The target was a bacterial HIT domain-containing protein.

Target sequence: MSDSIFTKIIKGEIPCHKVYEDDKTLAFLEINPIQPGHVLVVPKVQKHIWDLPDEDYHALMSSVKKVANRIQEVLKPDRVGLQVVGVDVRDHAHVHVFPFNGMAEYRQLPHPAGDEELAEMAEKLRFSN

Starting minibinder sequence: SREGTKRLTERTIKEIRGHGGRLTPEAVRLIEEAVKVAAPQNDTIANYMASHLRNFKAGDDRPKIAKFIMVLLENLLRFLQ

Co-folded model of the target and the binder:
Amino acid sequence: MSDSIFTKIIKGEIPCHKVYEDDKTLAFLEINPIQPGHVLVVPKVQKHIWDLPDEDYHALMSSVKKVANRIQEVLKPDRVGLQVVGVDVRDHAHVHVFPFNGMAEYRQLPHPAGDEELAEMAEKLRFSN
Amino acid sequence: SREGTKRLTERTIKEIRGHGGRLTPEAVRLIEEAVKVAAPQNDTIANYMASHLRNFKAGDDRPKIAKFIMVLLENLLRFLQ
């Protein structure tokens, strides 16, 4: 019933470092990245990922693909990985999308990023056209 | 504990509201404690609170940051119910 933290971010009540937005989705930098360039992609509909209506699920995964391709183009990592976990925010889907070079980087624990670091990364990854 | 974290969160909210929504030194101390005890239960909210508290201490837009932290504390309280 109550707005999730991601709905509050979508509404602008909590700020974020936006990378991409369309009618149905928002993508912004994770503030505790596993790797620099770690993005969260969320639907604007507040539902668990497996409860999403098909059109919102398709829009979510389409945006995930766009963000992954942007990360690949700009940061040129070996791989771009995806994670769906959802234990902290159970009522709002979020897909983790991040670059990594080898499994050791993929398995690293998250580490806080500073606001300036996130702003600089967002400028690099933000869709310009 | 979940109940202990809930009480600390309620106390923190009350402290902030009792001082016009400002983050007094006591509110800052309570937020720091709330971040530590909340992290095992909701890492996402704890990380956002920690991030905003760092910006507050750096002297950024303090009235806006206080509002963001209050939103996060209320979200944490909802999670703990």
């Amino acid at each position: 019933m109550s707005d999730s933290i991601f709905t509050k971010i979508i509404k602008g009540e909590i700020p974020c470092h936006k990378v991409y937005e369309d009618d149905k989705t928002l993508a912004f930098l994770e503030i505790n990245p596993i790797q620099p360039g770690h993005v969260l992609v969320v639907p604007k509909v507040q539902k668990h990922i497996w409860d999403l209506p098909d059109e919102d699920y398709h829009a979510l995964m389409s945006s995930v693909k766009k963000v992954a391709n942007r990360i690949q183009e700009v940061l040129k990592p070996d791989r771009v990985g995806l994670q769906v976990v959802g234990v902290d925010v159970r009522d709002h889907a979020h897909v983790h999308v991040f670059p990594f070079n080898g499994m050791a980087e993929y398995r690293q624990l998250p580490h806080p990023a500073g606001d300036e670091e996130l702003a600089e990364m967002a400028e690099k990854l933000r869709f310009s056209n | 504990s979940r109940e202990g974290t809930k009480r600390l969160t309620e106390r923190t909210i009350k402290e902030i509201r009792g001082h016009g929504g400002r983050l007094t030194p006591e509110a800052v101390r309570l937020i720091e404690e709330a971040v530590k005890v909340a992290a095992p239960q909701n890492d996402t909210i704890a990380n956002y609170m920690a991030s905003h508290l760092r910006n507050f201490k750096a002297g950024d837009d303090r009235p806006k940051i206080a509002k963001f932290i209050m939103v996060l504390l209320e979200n944490l309280l909802r999670f703990l119910q």

All structures and binding effects described here were predicted computationally, and none should be taken as an experimental observation.

The predicted binding call for methionine in place of His52, in helix 3 of the binder, was essentially no change. Histidine lay against Pro15 of the target and methionine did the same, which suggested that this contact did not require an imidazole ring. The starting design remained the parent sequence, the best so far against which each mutant was judged.

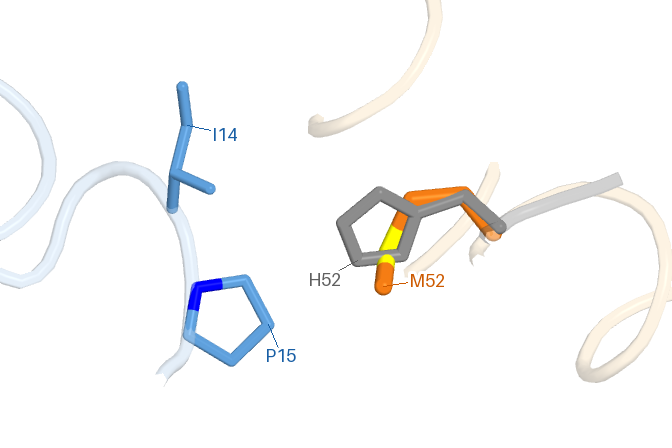
Methionine (orange) in place of binder His52 (gray), with target Ile14 and Pro15 (blue). Dashes in these pictures mark polar contacts in a single prediction; the discussion ignores those that don't recur across predictions.

Tyrosine in place of Asn55, also in helix 3, was predicted to reduce binding sharply. The asparagine only grazed target Asp115. The mutant could not be placed reliably on the target, so no particular contact could be blamed, and the substitution was dropped.

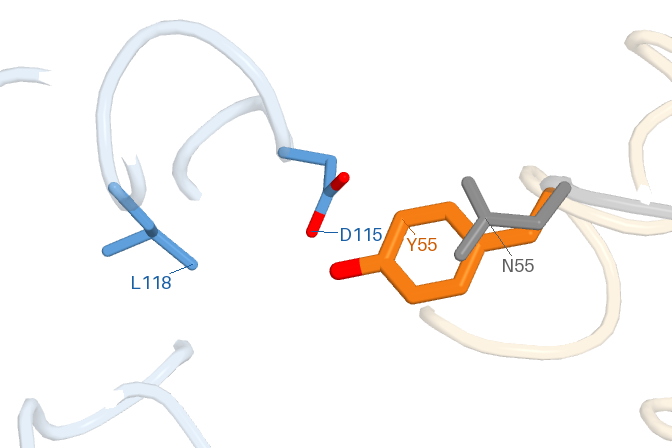
Tyrosine in place of binder Asn55, with target Asp115 and Leu118.

Our calculations indicated that leucine in place of Asn75, in binder helix 4, favored complex formation. The asparagine had hydrogen-bonded to the backbone of target Asp3 and rested against Lys8. Leucine gave up that bond, kept Lys8 and reached target Ile5, so the added nonpolar contact probably outweighed the polar one. This mutant became the parent sequence.

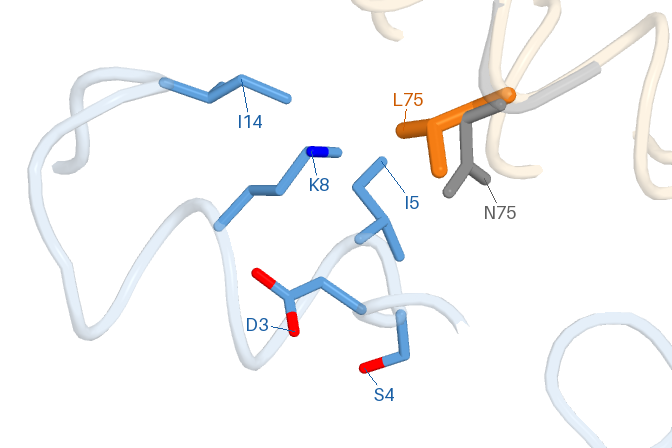
Leucine in place of binder Asn75, with target Asp3, Ser4, Ile5, Lys8 and Ile14.

For tyrosine in place of Ser51, in helix 3, the computed call was a gain in binding. Serine scarcely reached target Ile31, whereas tyrosine packed against Ile31, Asp115 and Leu118 and formed hydrogen bonds with target His17 and Asp115. The ring appeared to fill space that serine had left empty. Binder Asp60 now lay near the similarly charged target Asp115, but the substitution was carried forward.

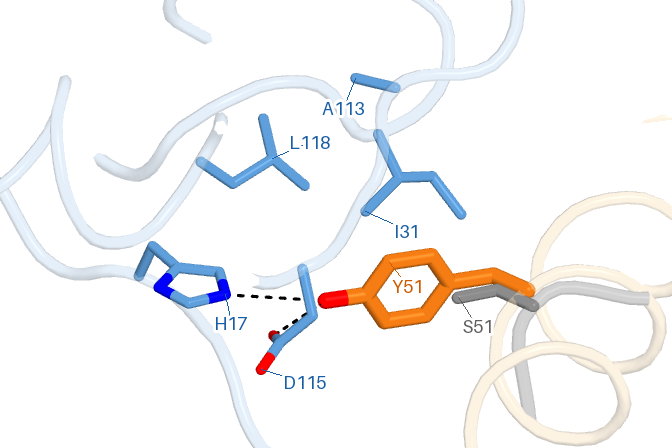
Tyrosine in place of binder Ser51, with target His17, Ile31, Asp115 and Leu118.

When tyrosine was examined in place of Val71, in helix 4, the prediction was reduced binding. Valine sat against target Lys8 and Ile14; tyrosine retained Ile14 but exchanged Lys8 for Glu13. The long aromatic side chain may have been unable to settle where the compact valine did. The parent sequence kept valine.

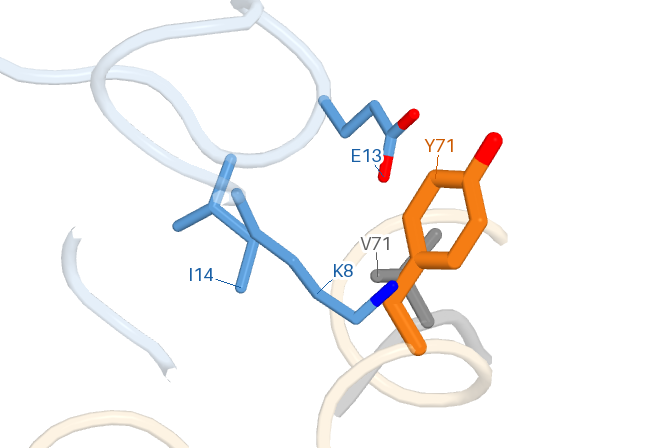
Tyrosine in place of binder Val71, with target Lys8, Glu13 and Ile14.

Isoleucine in place of Asp43 together with asparagine in place of Arg54, both in helix 3, was calculated to be about neutral toward complex formation. Isoleucine removed a negative charge from beside target Asp88 but hardly touched that residue, while asparagine lost the arginine's faint contact with target Pro112 and Ala113. The effects may have been small or may have cancelled, and neither substitution was retained.

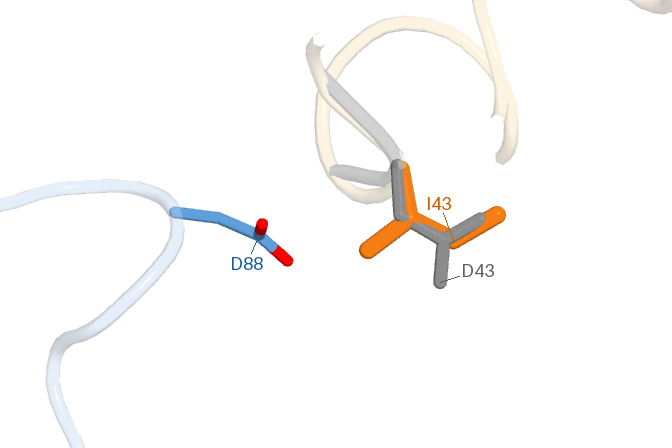
Isoleucine in place of binder Asp43, with target Asp88.

The modelled binding call for tyrosine in place of Thr44, in helix 3, was a loss. Threonine contacted target Ile5, Asp88 and Val89 and hydrogen-bonded to Asp88 through both backbone and side chain. Tyrosine kept Ile5 and Val89, added target Phe6, Glu30 and Leu40, and hydrogen-bonded to Glu30, but it no longer engaged Asp88. Its wider reach apparently failed to repay the lost bonds or the cost of fitting a ring, so threonine stayed.

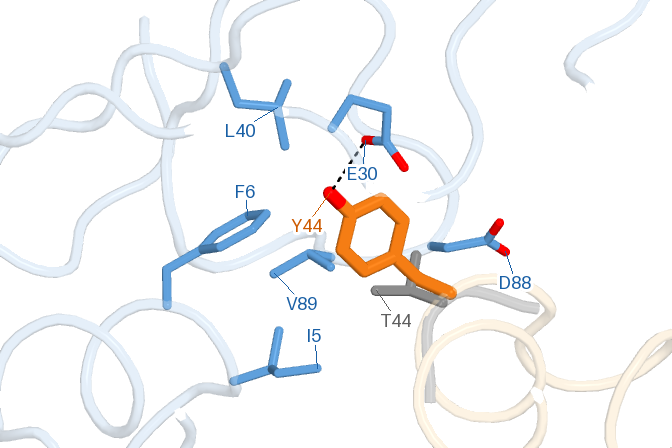
Tyrosine in place of binder Thr44, with target Ile5, Phe6, Glu30, Leu40, Asp88 and Val89.

Arginine in place of binder His52 was predicted to weaken binding greatly. Both side chains lay against target Pro15, so the contacts did not explain the result. One possibility was that a long, charged group was poorly tolerated beside a nonpolar ring that had accepted methionine. The parent sequence was unchanged.

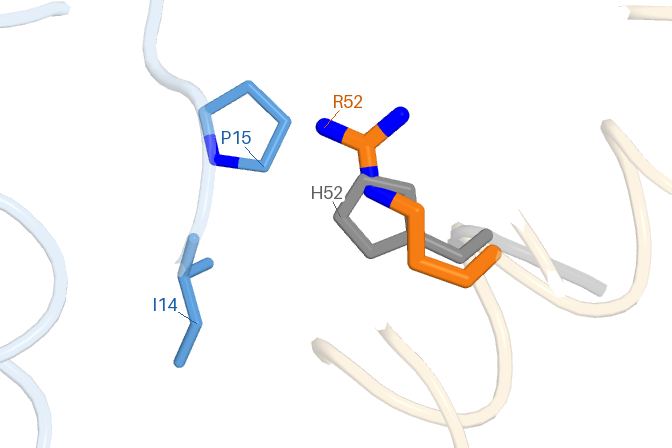
Arginine in place of binder His52, with target Ile14 and Pro15.

Our calculations indicated that methionine in place of Phe68 combined with isoleucine in place of Leu75, both in helix 4, disfavored complex formation. Position 68 still met target Pro15, and position 75 still met target Ile5 and Lys8. Elsewhere, binder Ile45 took over from Thr44 against target Ile5, and binder Asp43 and Asp60 were no longer close to like charges. These shifts offered no clear cause, and the loss could not be assigned to either substitution. Both were discarded.

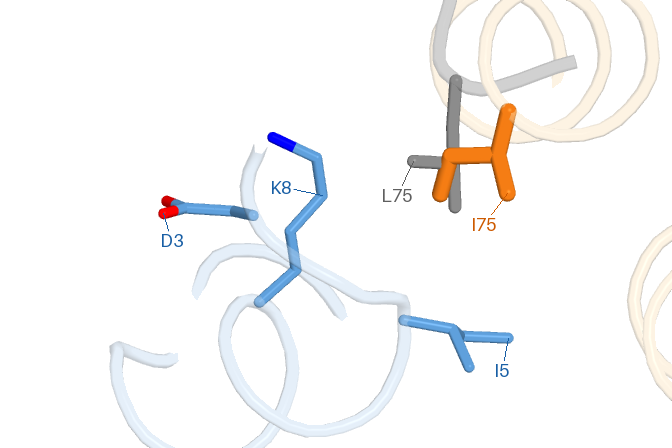
Isoleucine in place of binder Leu75, with target Asp3, Ile5 and Lys8.

With phenylalanine in place of binder Tyr51, the computed call was no appreciable change in binding. The hydrogen bonds to target His17 and Asp115 disappeared, while the ring stayed against Ile31, Asp115 and Leu118. Because the two residues differ only by a hydroxyl, the earlier gain over serine probably came mainly from ring packing. The parent sequence retained tyrosine.

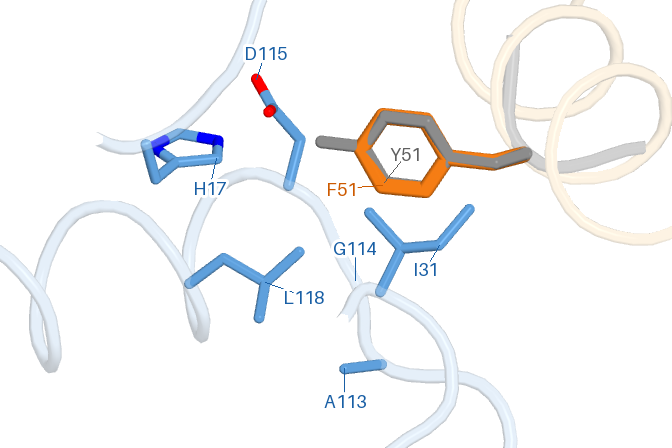
Phenylalanine in place of binder Tyr51, with target His17, Ile31, Asp115 and Leu118.

For tyrosine in place of binder His52, the prediction was weaker binding. Tyrosine preserved the contact with target Pro15, hydrogen-bonded to its backbone and also touched Ile14, and binder Asn47 gained a hydrogen bond to target Asn32. The added contacts did not account for a loss. Taken with methionine and arginine, the result suggested a preference for moderate size at this position, and histidine was kept.

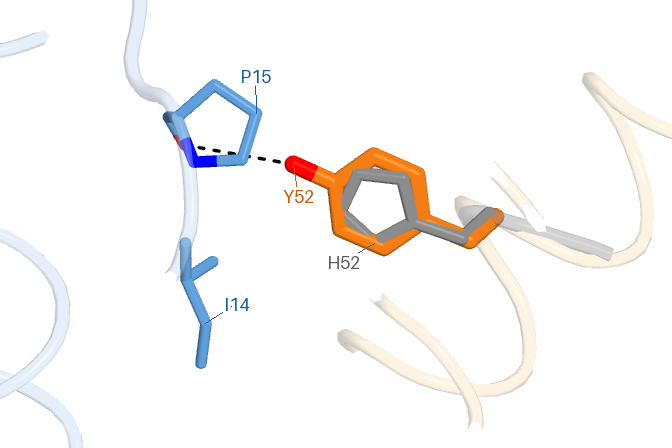
Tyrosine in place of binder His52, with target Ile14 and Pro15.

Tyrosine in place of Asn55, now in a parent sequence carrying Tyr51 and Leu75, was calculated to disfavor complex formation. Where asparagine had only brushed target Asp115, tyrosine pressed against it and hydrogen-bonded to its backbone, and binder Asp60 no longer lay near that charge. These seemingly helpful changes left the loss unexplained. Having fared poorly in both backgrounds, the substitution was again set aside.

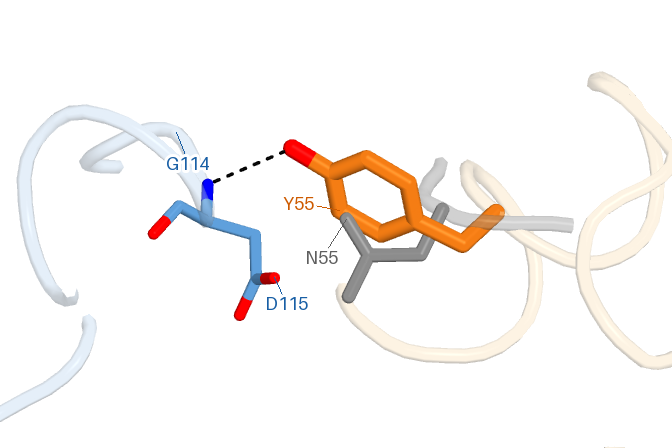
Tyrosine in place of binder Asn55, with target Gly114 and Asp115.

The predicted binding call for phenylalanine in place of Val71 with glutamine in place of Leu72, both in helix 4, was a large loss. Valine and leucine had both covered target Ile14, with valine also meeting Lys8. Phenylalanine contacted target Glu13 instead, and the polar glutamine barely reached Ile14. Loss of hydrophobic packing around Ile14 was a likely cause, although the share of each substitution was unknown. Neither was carried forward.

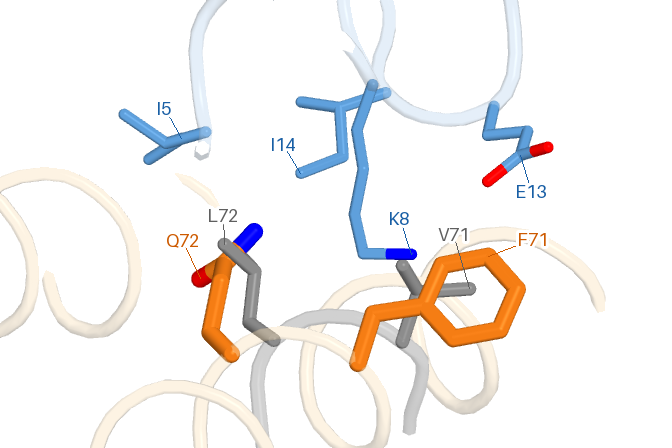
Phenylalanine and glutamine in place of binder Val71 and Leu72, with target Ile5, Lys8, Glu13 and Ile14.

A mutant with proline in place of Asp43 and valine in place of Phe68 was predicted to bind more strongly. Proline, which is often tolerated at the start of a helix, rested against target Asp88 where aspartate had presented a like charge. Valine contacted target Ile14 as well as Pro15, the phenylalanine's only partner in the parent sequence. Relief of repulsion and a closer nonpolar fit were both plausible, but they could not be separated. Both substitutions entered the parent sequence.

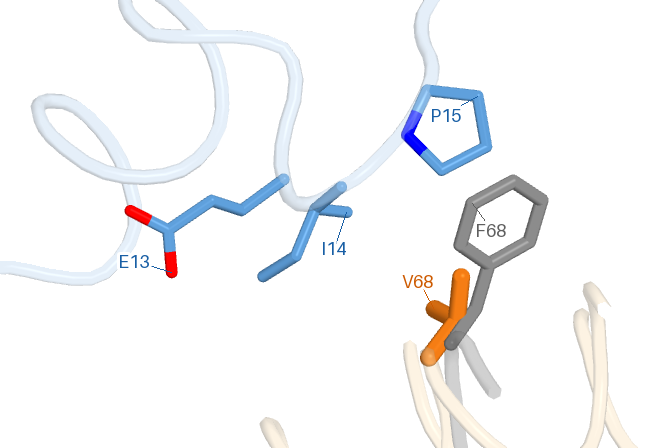
Valine in place of binder Phe68, with target Glu13, Ile14 and Pro15.

Our calculations indicated that asparagine in place of binder Pro43 was roughly neutral toward complex formation. Proline's packing against target Asp88 gave way to a backbone hydrogen bond with the same residue, and binder Thr44 also came to lean on Asp88. The proline ring therefore seemed dispensable, since another uncharged residue served about as well. The parent sequence kept proline.

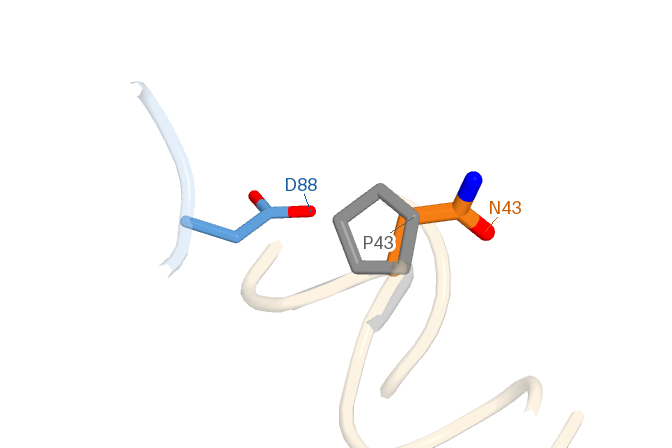
Asparagine in place of binder Pro43, with target Asp88.

For glycine in place of Pro40, in helix 2, the modelled binding call was essentially no change. Neither residue made a lasting contact with the target, which probably explained the tolerance. Binder Thr44 gained packing against target Asp88, and binder Arg78 no longer lay near target Lys8, without evident net benefit. The substitution was not adopted.

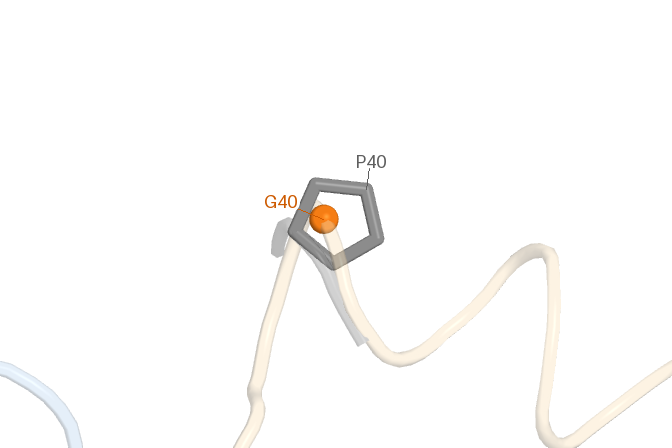
Glycine in place of binder Pro40, with no target residue near enough to be drawn.

Lysine in place of Asp60, in a binder loop, together with alanine in place of Arg78, in helix 4, was predicted to enhance binding. Aspartate had no stable target contact in the parent sequence, whereas lysine formed salt bridges with target Asp115 and Glu116. Alanine made no lasting contact but removed a positive charge from beside target Lys8. Better charge complementarity probably outweighed the loss of a hydrogen bond from binder Thr44 to target Asp88, although neither substitution was tested alone. Both were retained.

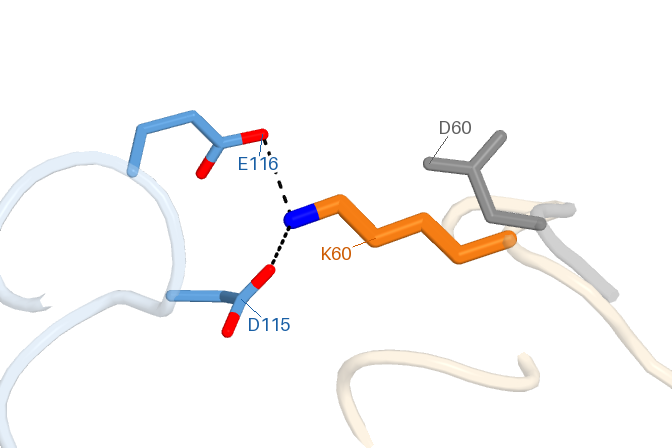
Lysine in place of binder Asp60, with target Asp115 and Glu116.

This mutant was the best of the series, and its predicted binding was far better than that of the starting design. It carried Pro43, Tyr51, Lys60, Val68, Leu75 and Ala78, and its interface was modelled with confidence.

Final sequence: SREGTKRLTERTIKEIRGHGGRLTPEAVRLIEEAVKVAAPQNPTIANYMAYHLRNFKAGKDRPKIAKVIMVLLELLLAFLQ

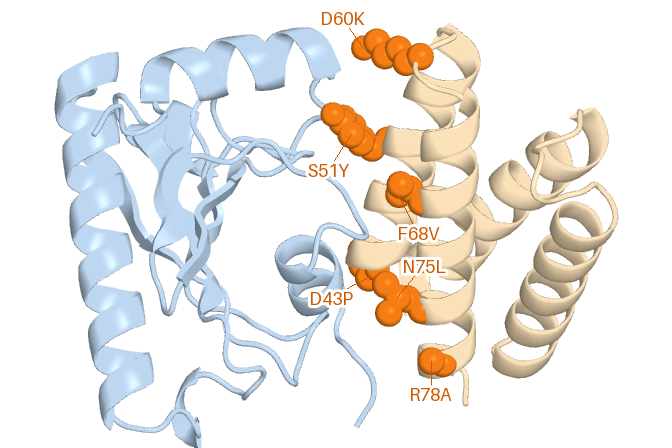
The whole final complex, with the target in pale blue, the binder in pale orange and the side chains that differ from the start as orange spheres.

Overall, the predictions favored a binder that covered the nonpolar surface formed by target Ile5, Ile9, Ile14, Pro15 and Ile31. On binder helix 4, this meant aliphatic side chains: Val68 against target Ile14 and Pro15, and Val71, Leu72 and Leu75 across target Ile5, Lys8 and Ile14. On helix 3, it meant an aromatic ring at position 51, either tyrosine or phenylalanine, against target Ile31 and Leu118, a moderately sized histidine or methionine at 52, and the compact threonine at 44. Binder Tyr48 lay among the target's isoleucines and binder Asn47 met target Asn32, but neither position was varied.

Around this core, the predictions favored an uncharged residue at binder position 43 beside target Asp88, a positive one at 60 facing target Asp115 and Glu116, and no positive charge at 78 near target Lys8. These preferences, like that for valine at 68, rested on paired substitutions. The predictions disfavored tyrosine at binder positions 44, 52, 55 and 71, arginine at 52, and the pairs Phe71 with Gln72 and Met68 with Ile75. Added hydrogen bonds were a poor guide to predicted binding, which appeared to depend more on side chains of suitable size and charge.